Researcher: This site mixes acidic side chains with hydrophobic and aromatic ones. How does an antibody cover the greasy parts while accommodating the charges? The target is a GIY-YIG domain-containing protein from Candidatus Marinimicrobia.

Target sequence: MKQGVVYILECSNGSFYTGVTNNLEERLNLHQRGLASKFTAGHRPVKLVWNSDEMNIDDTILLEKQIKGWRGEKKLALINEEYEKLPELARRYSFKNLNLSS

Starting antibody Fv: VH: EVQLVESGAEVKKPGASVKVSCKASGYKNNNRSIHWVRQAPGQRLEWMGWIKGYDDTTKYSQKFQDRVTITRDTSASTAYMELSSLRSEDTAIYYCARPYLSFNADTPLLFAPGFQYWGQGTLVTVSS VL: QSALTQPASVSGSPGQSITISCTGTSSDVENYKYISWFQQHPGKAPKLMLYDVSKRASGVSSRFSGSKSGNTASLTISGLQAEDEADYYCSSYLDSSLYVFGGGTKLTVL

Predicted starting complex, target first:
Amino acid sequence: MKQGVVYILECSNGSFYTGVTNNLEERLNLHQRGLASKFTAGHRPVKLVWNSDEMNIDDTILLEKQIKGWRGEKKLALINEEYEKLPELARRYSFKNLNLSS
Amino acid sequence: EVQLVESGAEVKKPGASVKVSCKASGYKNNNRSIHWVRQAPGQRLEWMGWIKGYDDTTKYSQKFQDRVTITRDTSASTAYMELSSLRSEDTAIYYCARPYLSFNADTPLLFAPGFQYWGQGTLVTVSS
Amino acid sequence: QSALTQPASVSGSPGQSITISCTGTSSDVENYKYISWFQQHPGKAPKLMLYDVSKRASGVSSRFSGSKSGNTASLTISGLQAEDEADYYCSSYLDSSLYVFGGGTKLTVL
């Protein structure tokens, strides 16, 4: 079963980048070299500021899509473990619309 | 798998300090918070404080804030809890704990606090 | 002031259901959104059973269920078994990244 993590980088301009990988160390190296994403390449250096536990790779894709849509303020709340600021985003997520095979 | 391994038991005299370590091992993506919780014999669990994985800022419970210091050595994947001015009532088992973050396709709440991972506990005995 | 109150003890017979309460002392019921429950056997670290009021931790039997009404959370154990005899603690995340534990409940299986 393939495993991966969702991660958040803080870019030099203060913005956040969300990604998925099965090898976080290698992927971070690529971001620093400007070879991973056009967005992060233009806002180097980057800093790893959050990552999930290892999880099924298909679930990482779903989680990454959810977090990627968050405003920076909410990504910061996740990073700082301010759980009172997060509940409303979780209620908008619907598994009926994803048609995932389990 | 995440494992939290604490330092060995300690015997201290009143007025001394103790520093307990908590080493995280297993998966190398190990940069989240560490919490400290103690339990005196026959008594409740007491949350003492935590250190944030992102930037090493700390928060302490009001009861302990004048005597507790929590620190990290990120290169060693190790957190420390130091409690000063020890008294006999500080005799307790000291645990480190770490929140679990899970994604569940059947529940829309992705990020709720839950201490899934616990150290084995460190007995600190304060006696004259 | 944010405390959690539990009964000191509860008991039940094998096969019965029991419920352990966890009541916040604050009149602001929203202070107790993120309730967790822990089982602790003698000499062992606590084990997370439930989080977010009613969600079971990985590997936890469906005999354990949780609910909340107002400022009172409840842990229900159905089909009570001898190995369920343990101490049970609730906890809550408090706004501002602080945490509190209840006083614990000793469950005896008769």

Modeller: Every structure and outcome here is a model's prediction, plausible but unverified by measurement. Numbering runs sequentially along each chain. Antibody residues carry HC (heavy chain) or LC (light chain), and all others are the target's. The starting design is our first lead.

Researcher: Does HC Y117→H make it a weaker binder?

Modeller: No, predicted binding is unchanged. This CDR-H3 tyrosine only grazes target D53, and histidine makes no lasting contact, so little seems at stake. The lead stays.

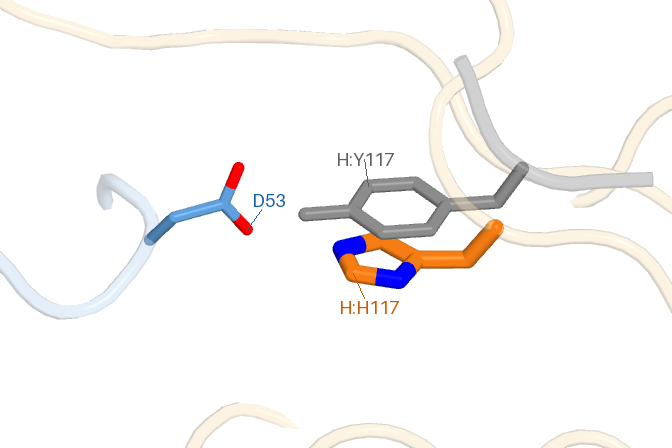
HC Y117→H beside target D53, with the old side chain gray, the new one orange and target residues blue. Each close-up shows one of several predicted models, with close polar atoms joined by dashes; the text goes by what most predictions agree on, which may be fewer bonds.

Researcher: Should HC Y27→F + HC P108→A + LC S97→A go into affinity maturation?

Modeller: It's optional; predicted binding seems unaffected, so we keep the lead. The CDR-H1 ring stops packing against target V5 and E54, while the other two positions remain marginal. New contacts elsewhere may compensate.

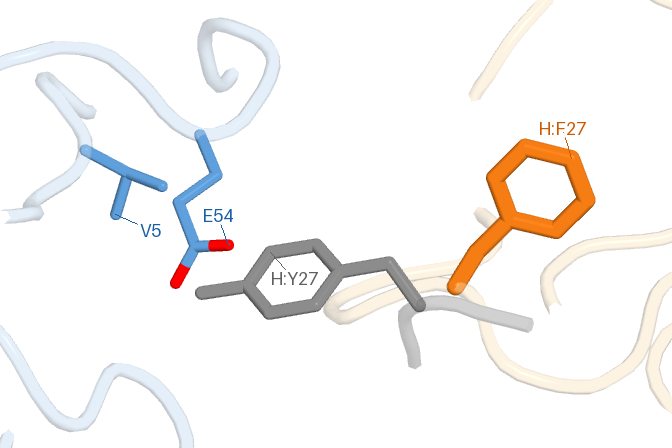
HC Y27→F with target V5 and E54.

Researcher: Say what HC K28→G + HC K52→R + LC D95→P does to the interaction.

Modeller: It tightens the predicted interaction, and this variant becomes the current lead. In CDR-H1, glycine gives up a salt bridge to target E25, while neighbouring HC Y27 gains a hydrogen bond to the L24 backbone. In CDR-H2, arginine bonds to the backbone of N80. In CDR-L3, proline still packs against E84 but removes a negative charge beside it. Relieved repulsion is plausible, though no single swap can be credited.

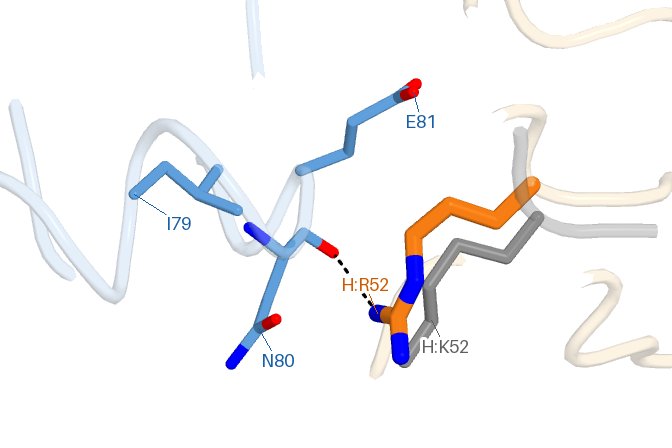
HC K52→R with target I79, N80 and E81.

Researcher: Does HC R98→Q + HC P113→V + LC Y99→K gain or lose affinity?

Modeller: It loses predicted affinity and is dropped. Neutral glutamine cannot keep the CDR-H3 salt bridge to target D53. Valine still packs against Y83, but lysine loses a faint touch there, and LC Y93 loses its hydrogen bonds to Y83 and E84. Either region could be responsible.

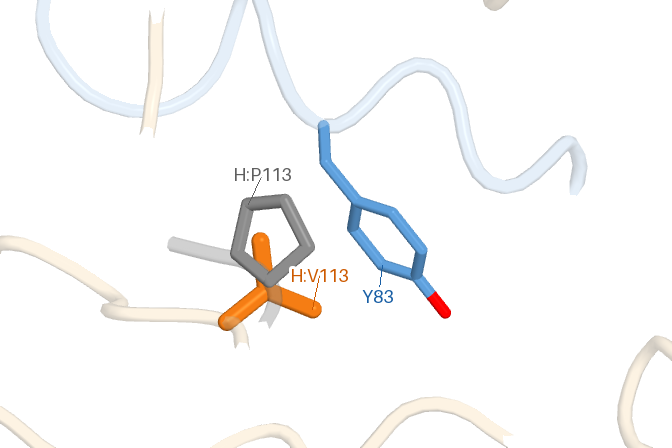
HC P113→V with target Y83.

Researcher: Rank HC R32→D + HC R52→D + HC Y54→E against the current lead.

Modeller: The lead is predicted to bind far more strongly. The original residues supply a salt bridge to target D53, hydrogen bonds to N80 and packing against V49 and I79. Three new carboxylates probably clash with this acidic surface, but the variant has no reliable pose from which to read contacts.

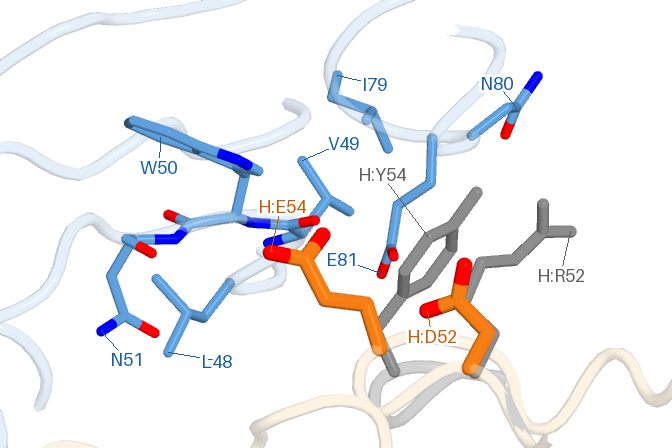
HC Y54→E and HC R52→D, laid onto the earlier design's pose, with target V49, I79, N80 and E81.

Researcher: Is HC S33→D expected to keep, gain or lose binding?

Modeller: It is likely to lose binding. The CDR-H1 serine hydrogen-bonds to target E81. Aspartate puts a like charge there instead, presumably trading attraction for repulsion. Serine stays.

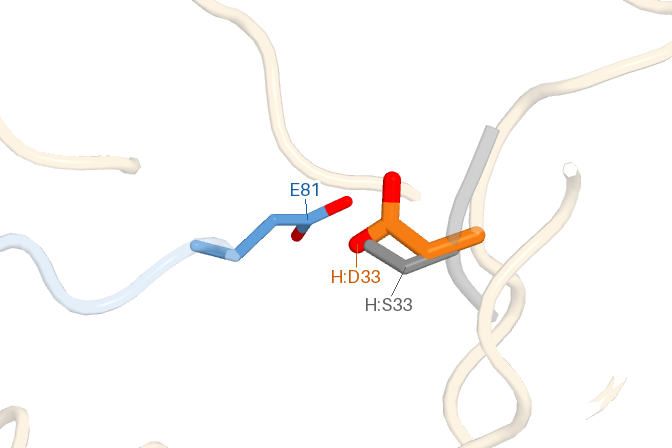
HC S33→D with target E81.

Researcher: Does HC L101→D weaken binding?

Modeller: No, predicted binding is about the same, and the lead stands. This CDR-H3 position holds target D53 through its backbone, which aspartate can also do. Packing against S52 and a bond to the D53 backbone may offset the added repulsion.

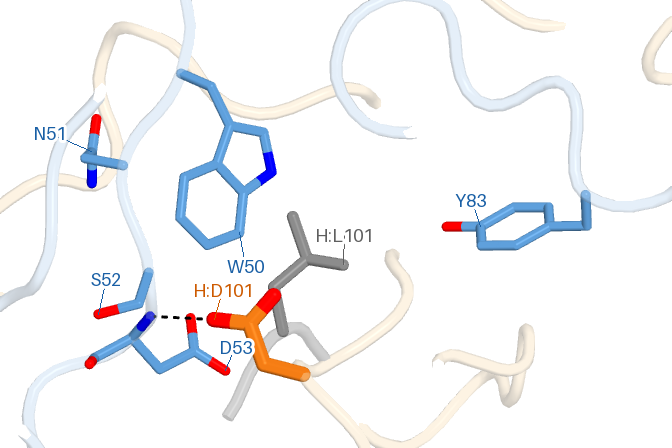
HC L101→D with target S52 and D53.

Researcher: Is HC N29→W worth carrying into maturation?

Modeller: It's optional, with no predicted effect, so we leave it out. Neither side chain at this CDR-H1 position holds a contact in the current lead's setting. A large ring seems to offer little without a surface to rest on.

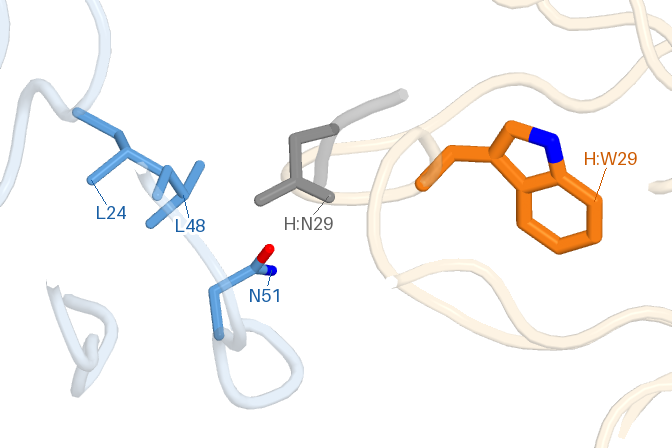
HC N29→W with target L24, L48 and N51.

Researcher: What does HC R32→E do to the interaction?

Modeller: It loosens the modelled interaction. Reversing this CDR-H1 charge removes the salt bridge to target D53, and HC F111 also loses packing against I67 and W70. The single swap suggests the positive charge matters, so arginine stays.

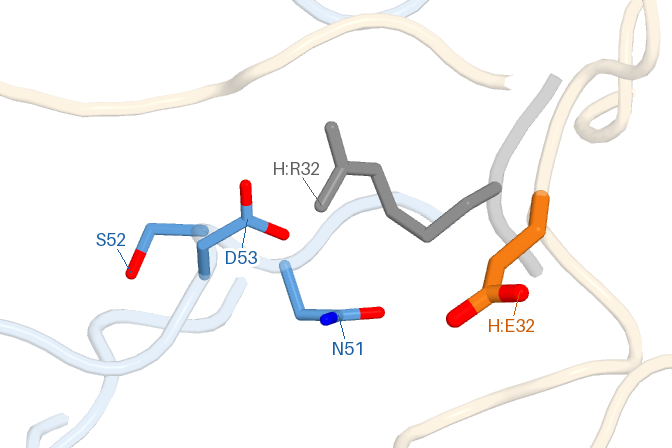
HC R32→E with target N51, S52 and D53.

Researcher: Does affinity rise or fall with HC Y27→F + HC S102→P + LC S97→D?

Modeller: Predicted affinity falls sharply, and the variant is dropped. Phenylalanine loses the hydrogen bond to the target L24 backbone. Proline loses a faint contact with M55 and may constrain CDR-H3. Aspartate replaces a CDR-L3 bond to the E81 backbone with a negative charge near E82 and E84. This variant cannot separate those costs.

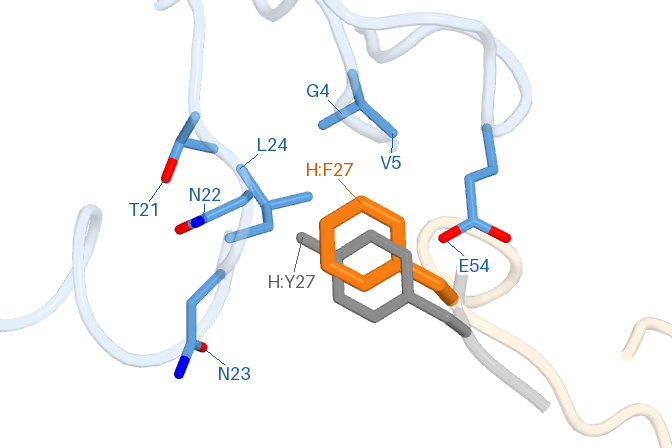
HC Y27→F with target V5, N23, L24 and E54.

Researcher: Which binds more strongly, HC N31→F + HC S102→Y + HC P113→W or the current lead?

Modeller: The lead, by a wide predicted margin. In CDR-H1, phenylalanine packs against target L48 but cannot bond to its backbone as asparagine does. Tyrosine finds no partner, and tryptophan packs against Y83 as proline did. The added bulk may distort the loops, though the contacts hardly explain so large a loss.

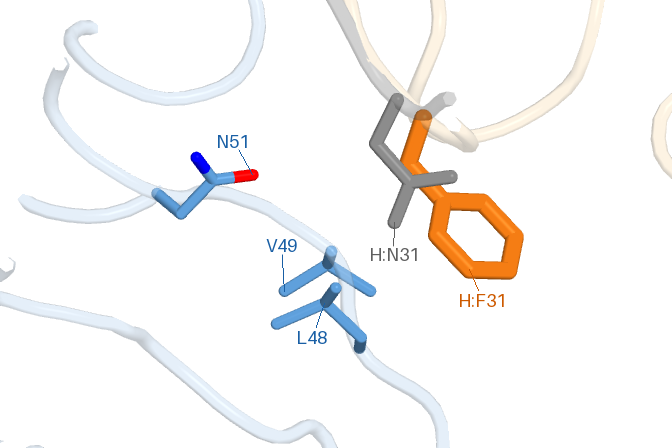
HC N31→F with target L48, V49 and N51.

Researcher: Would LC S97→Y keep, gain or lose binding?

Modeller: It is expected to lose binding, so serine stays. Tyrosine exchanges the bond to the target E81 backbone for bonding and packing with E82. Meanwhile LC Y93, LC P95 and LC S96 lose contacts with Y83 or E84, suggesting that the ring unseats its neighbours.

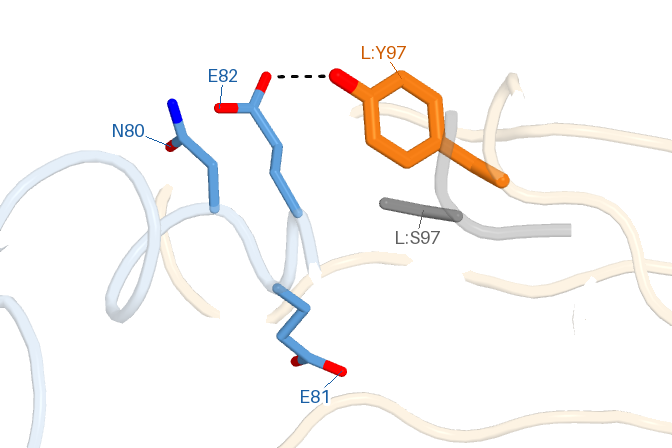
LC S97→Y with target N80, E81 and E82.

Researcher: Does HC Y54→F make the binder weaker?

Modeller: No, predicted binding holds, and the lead is unchanged. The CDR-H2 ring keeps its packing against target V49 and I79 while losing the hydrogen bond to N80. The hydroxyl appears dispensable.

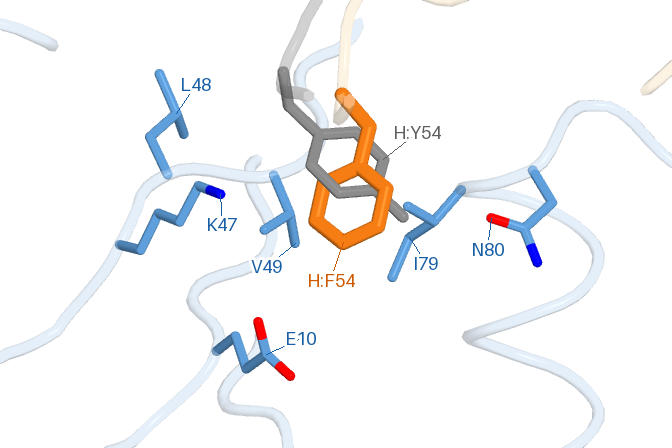
HC Y54→F with target V49, I79 and N80.

Researcher: Should HC Y27→F on its own go into maturation?

Modeller: It's optional; predicted binding is unaffected, and we keep tyrosine. Phenylalanine retains only the packing against target E54, losing V5, N23 and L24. Those contacts seem cheap to lose, which points to HC S102→P, LC S97→D or the combination for the earlier sharp drop.

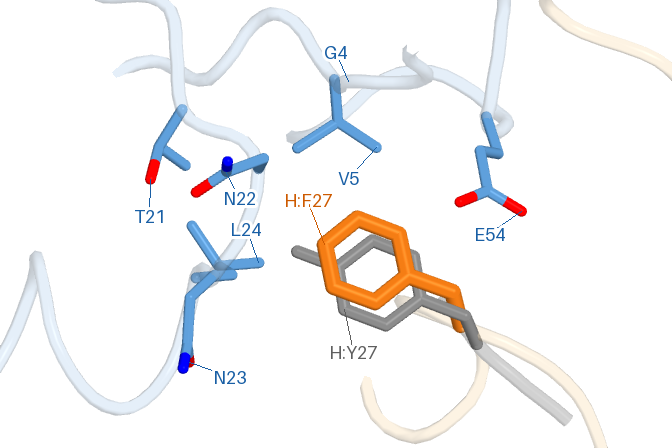
HC Y27→F with target V5, N23, L24 and E54.

Researcher: Say what HC Y100→G does to the interaction.

Modeller: It tightens the predicted interaction, making this variant the current lead. Both residues merely brush target D53. Nearby, HC R32 gains a bond to the N51 backbone, HC L101 packs against S52 and HC L110 against L63, although HC F111 loses some packing. Glycine may let CDR-H3 settle differently, but the contacts alone don't establish the cause.

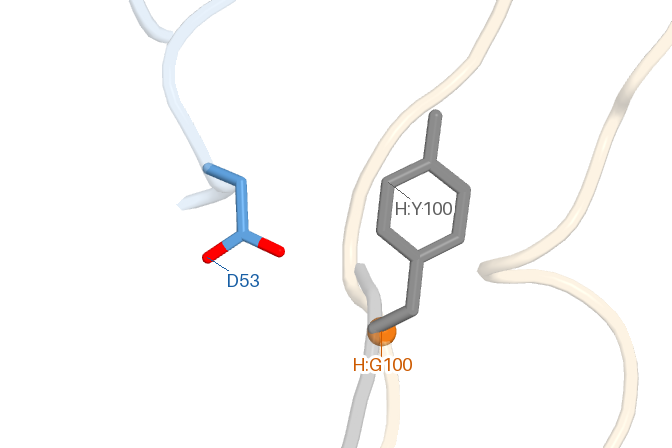
HC Y100→G with target D53.

Researcher: Does HC N31→V + LC S96→D + LC S97→G gain or lose affinity?

Modeller: Neither, by prediction, so the lead stays. Valine replaces a bond to the target L48 backbone with packing against that residue. The two serines only skim E81, E82 and E84 in this lead, and their replacements make no lasting contact, which may explain why this aspartate is tolerated.

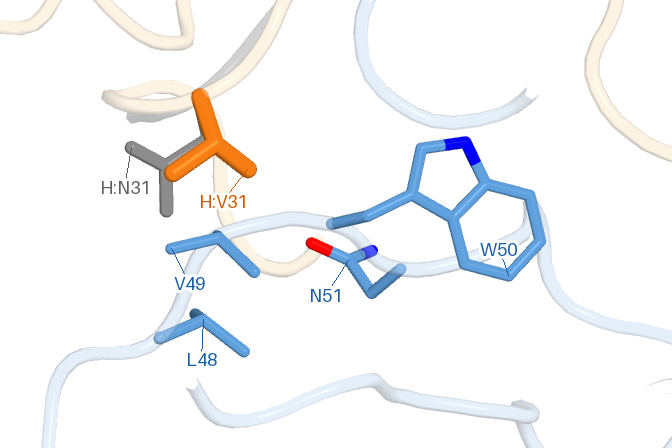
HC N31→V with target L48, V49, W50 and N51.

Researcher: Rank HC G28→R + HC Y117→V + LC Y93→F against the current lead.

Modeller: The lead appears far stronger in the model. Arginine and valine find no steady partners. In CDR-L3, phenylalanine still packs against target Y83 but loses the hydrogen bonds to its backbone and to E84. The pose shifts, and HC Y27 leaves V5 and L24. Losing the hydroxyl or the glycine's flexibility could matter, but neither is isolated.

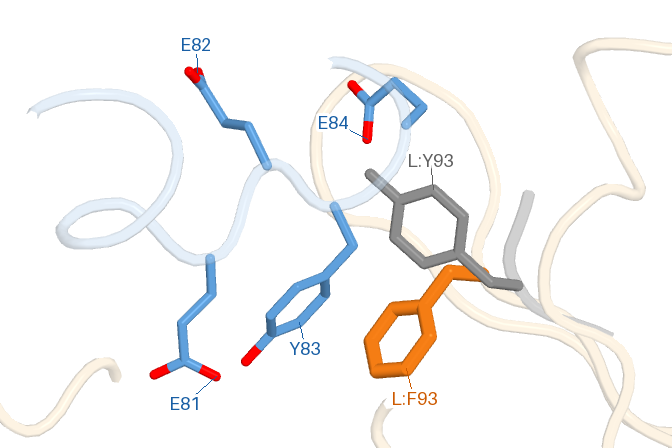
LC Y93→F with target E81, E82, Y83 and E84.

Researcher: Is HC S102→T + HC F111→L + LC Y34→F expected to keep, gain or lose binding?

Modeller: It is likely to keep it, and the lead stands. Threonine adds packing against target D53 and M55. Leucine retains W70 and A90 but loses L63. In CDR-L1, phenylalanine gives up a bond to the Y83 backbone while adding packing against P87. These small exchanges may balance.

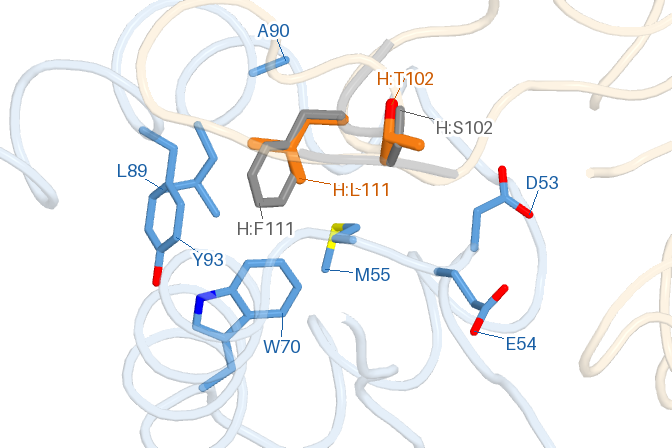
HC F111→L and HC S102→T with target D53, M55, W70 and A90.

Researcher: Which design is best overall, and what does this target want?

Modeller: The best carries HC K28→G + HC K52→R + HC Y100→G + LC D95→P. It is predicted to bind better than the start, with a confidently modelled interface.

Final design: VH: EVQLVESGAEVKKPGASVKVSCKASGYGNNNRSIHWVRQAPGQRLEWMGWIRGYDDTTKYSQKFQDRVTITRDTSASTAYMELSSLRSEDTAIYYCARPGLSFNADTPLLFAPGFQYWGQGTLVTVSS VL: QSALTQPASVSGSPGQSITISCTGTSSDVENYKYISWFQQHPGKAPKLMLYDVSKRASGVSSRFSGSKSGNTASLTISGLQAEDEADYYCSSYLPSSLYVFGGGTKLTVL

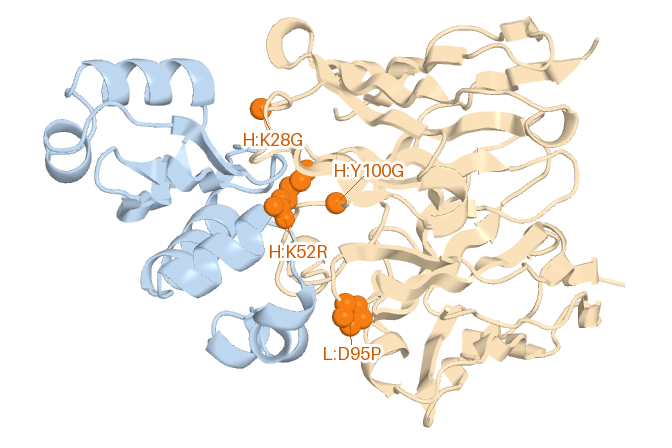
The whole final complex, with the target pale blue, the binder pale orange and side chains that differ from the start as orange spheres.

Modeller: The predictions favor positive charge facing target D53, supplied by HC R32 and probably HC R98, and a neutral hydrogen-bond donor at HC S33 facing E81. They favor hydrophobic cover: a ring at HC Y54 over V49 and I79, and HC F103, HC L110 and HC F111 across the patch around W50, L63 and W70. HC P113, LC Y34 and LC Y93 surround target Y83, with the LC Y93 hydroxyl worth keeping, though it was never removed alone. Glycine is favored over tyrosine at HC 100, while HC 101 seems to work mainly through its backbone.

They disfavor acids at HC 32 and HC 33, a bulky ring at LC 97 and, less certainly, an acid at LC 97 or proline or tyrosine at HC 102. An added acid seems most costly where it displaces a side-chain bond to one of the target's own acids.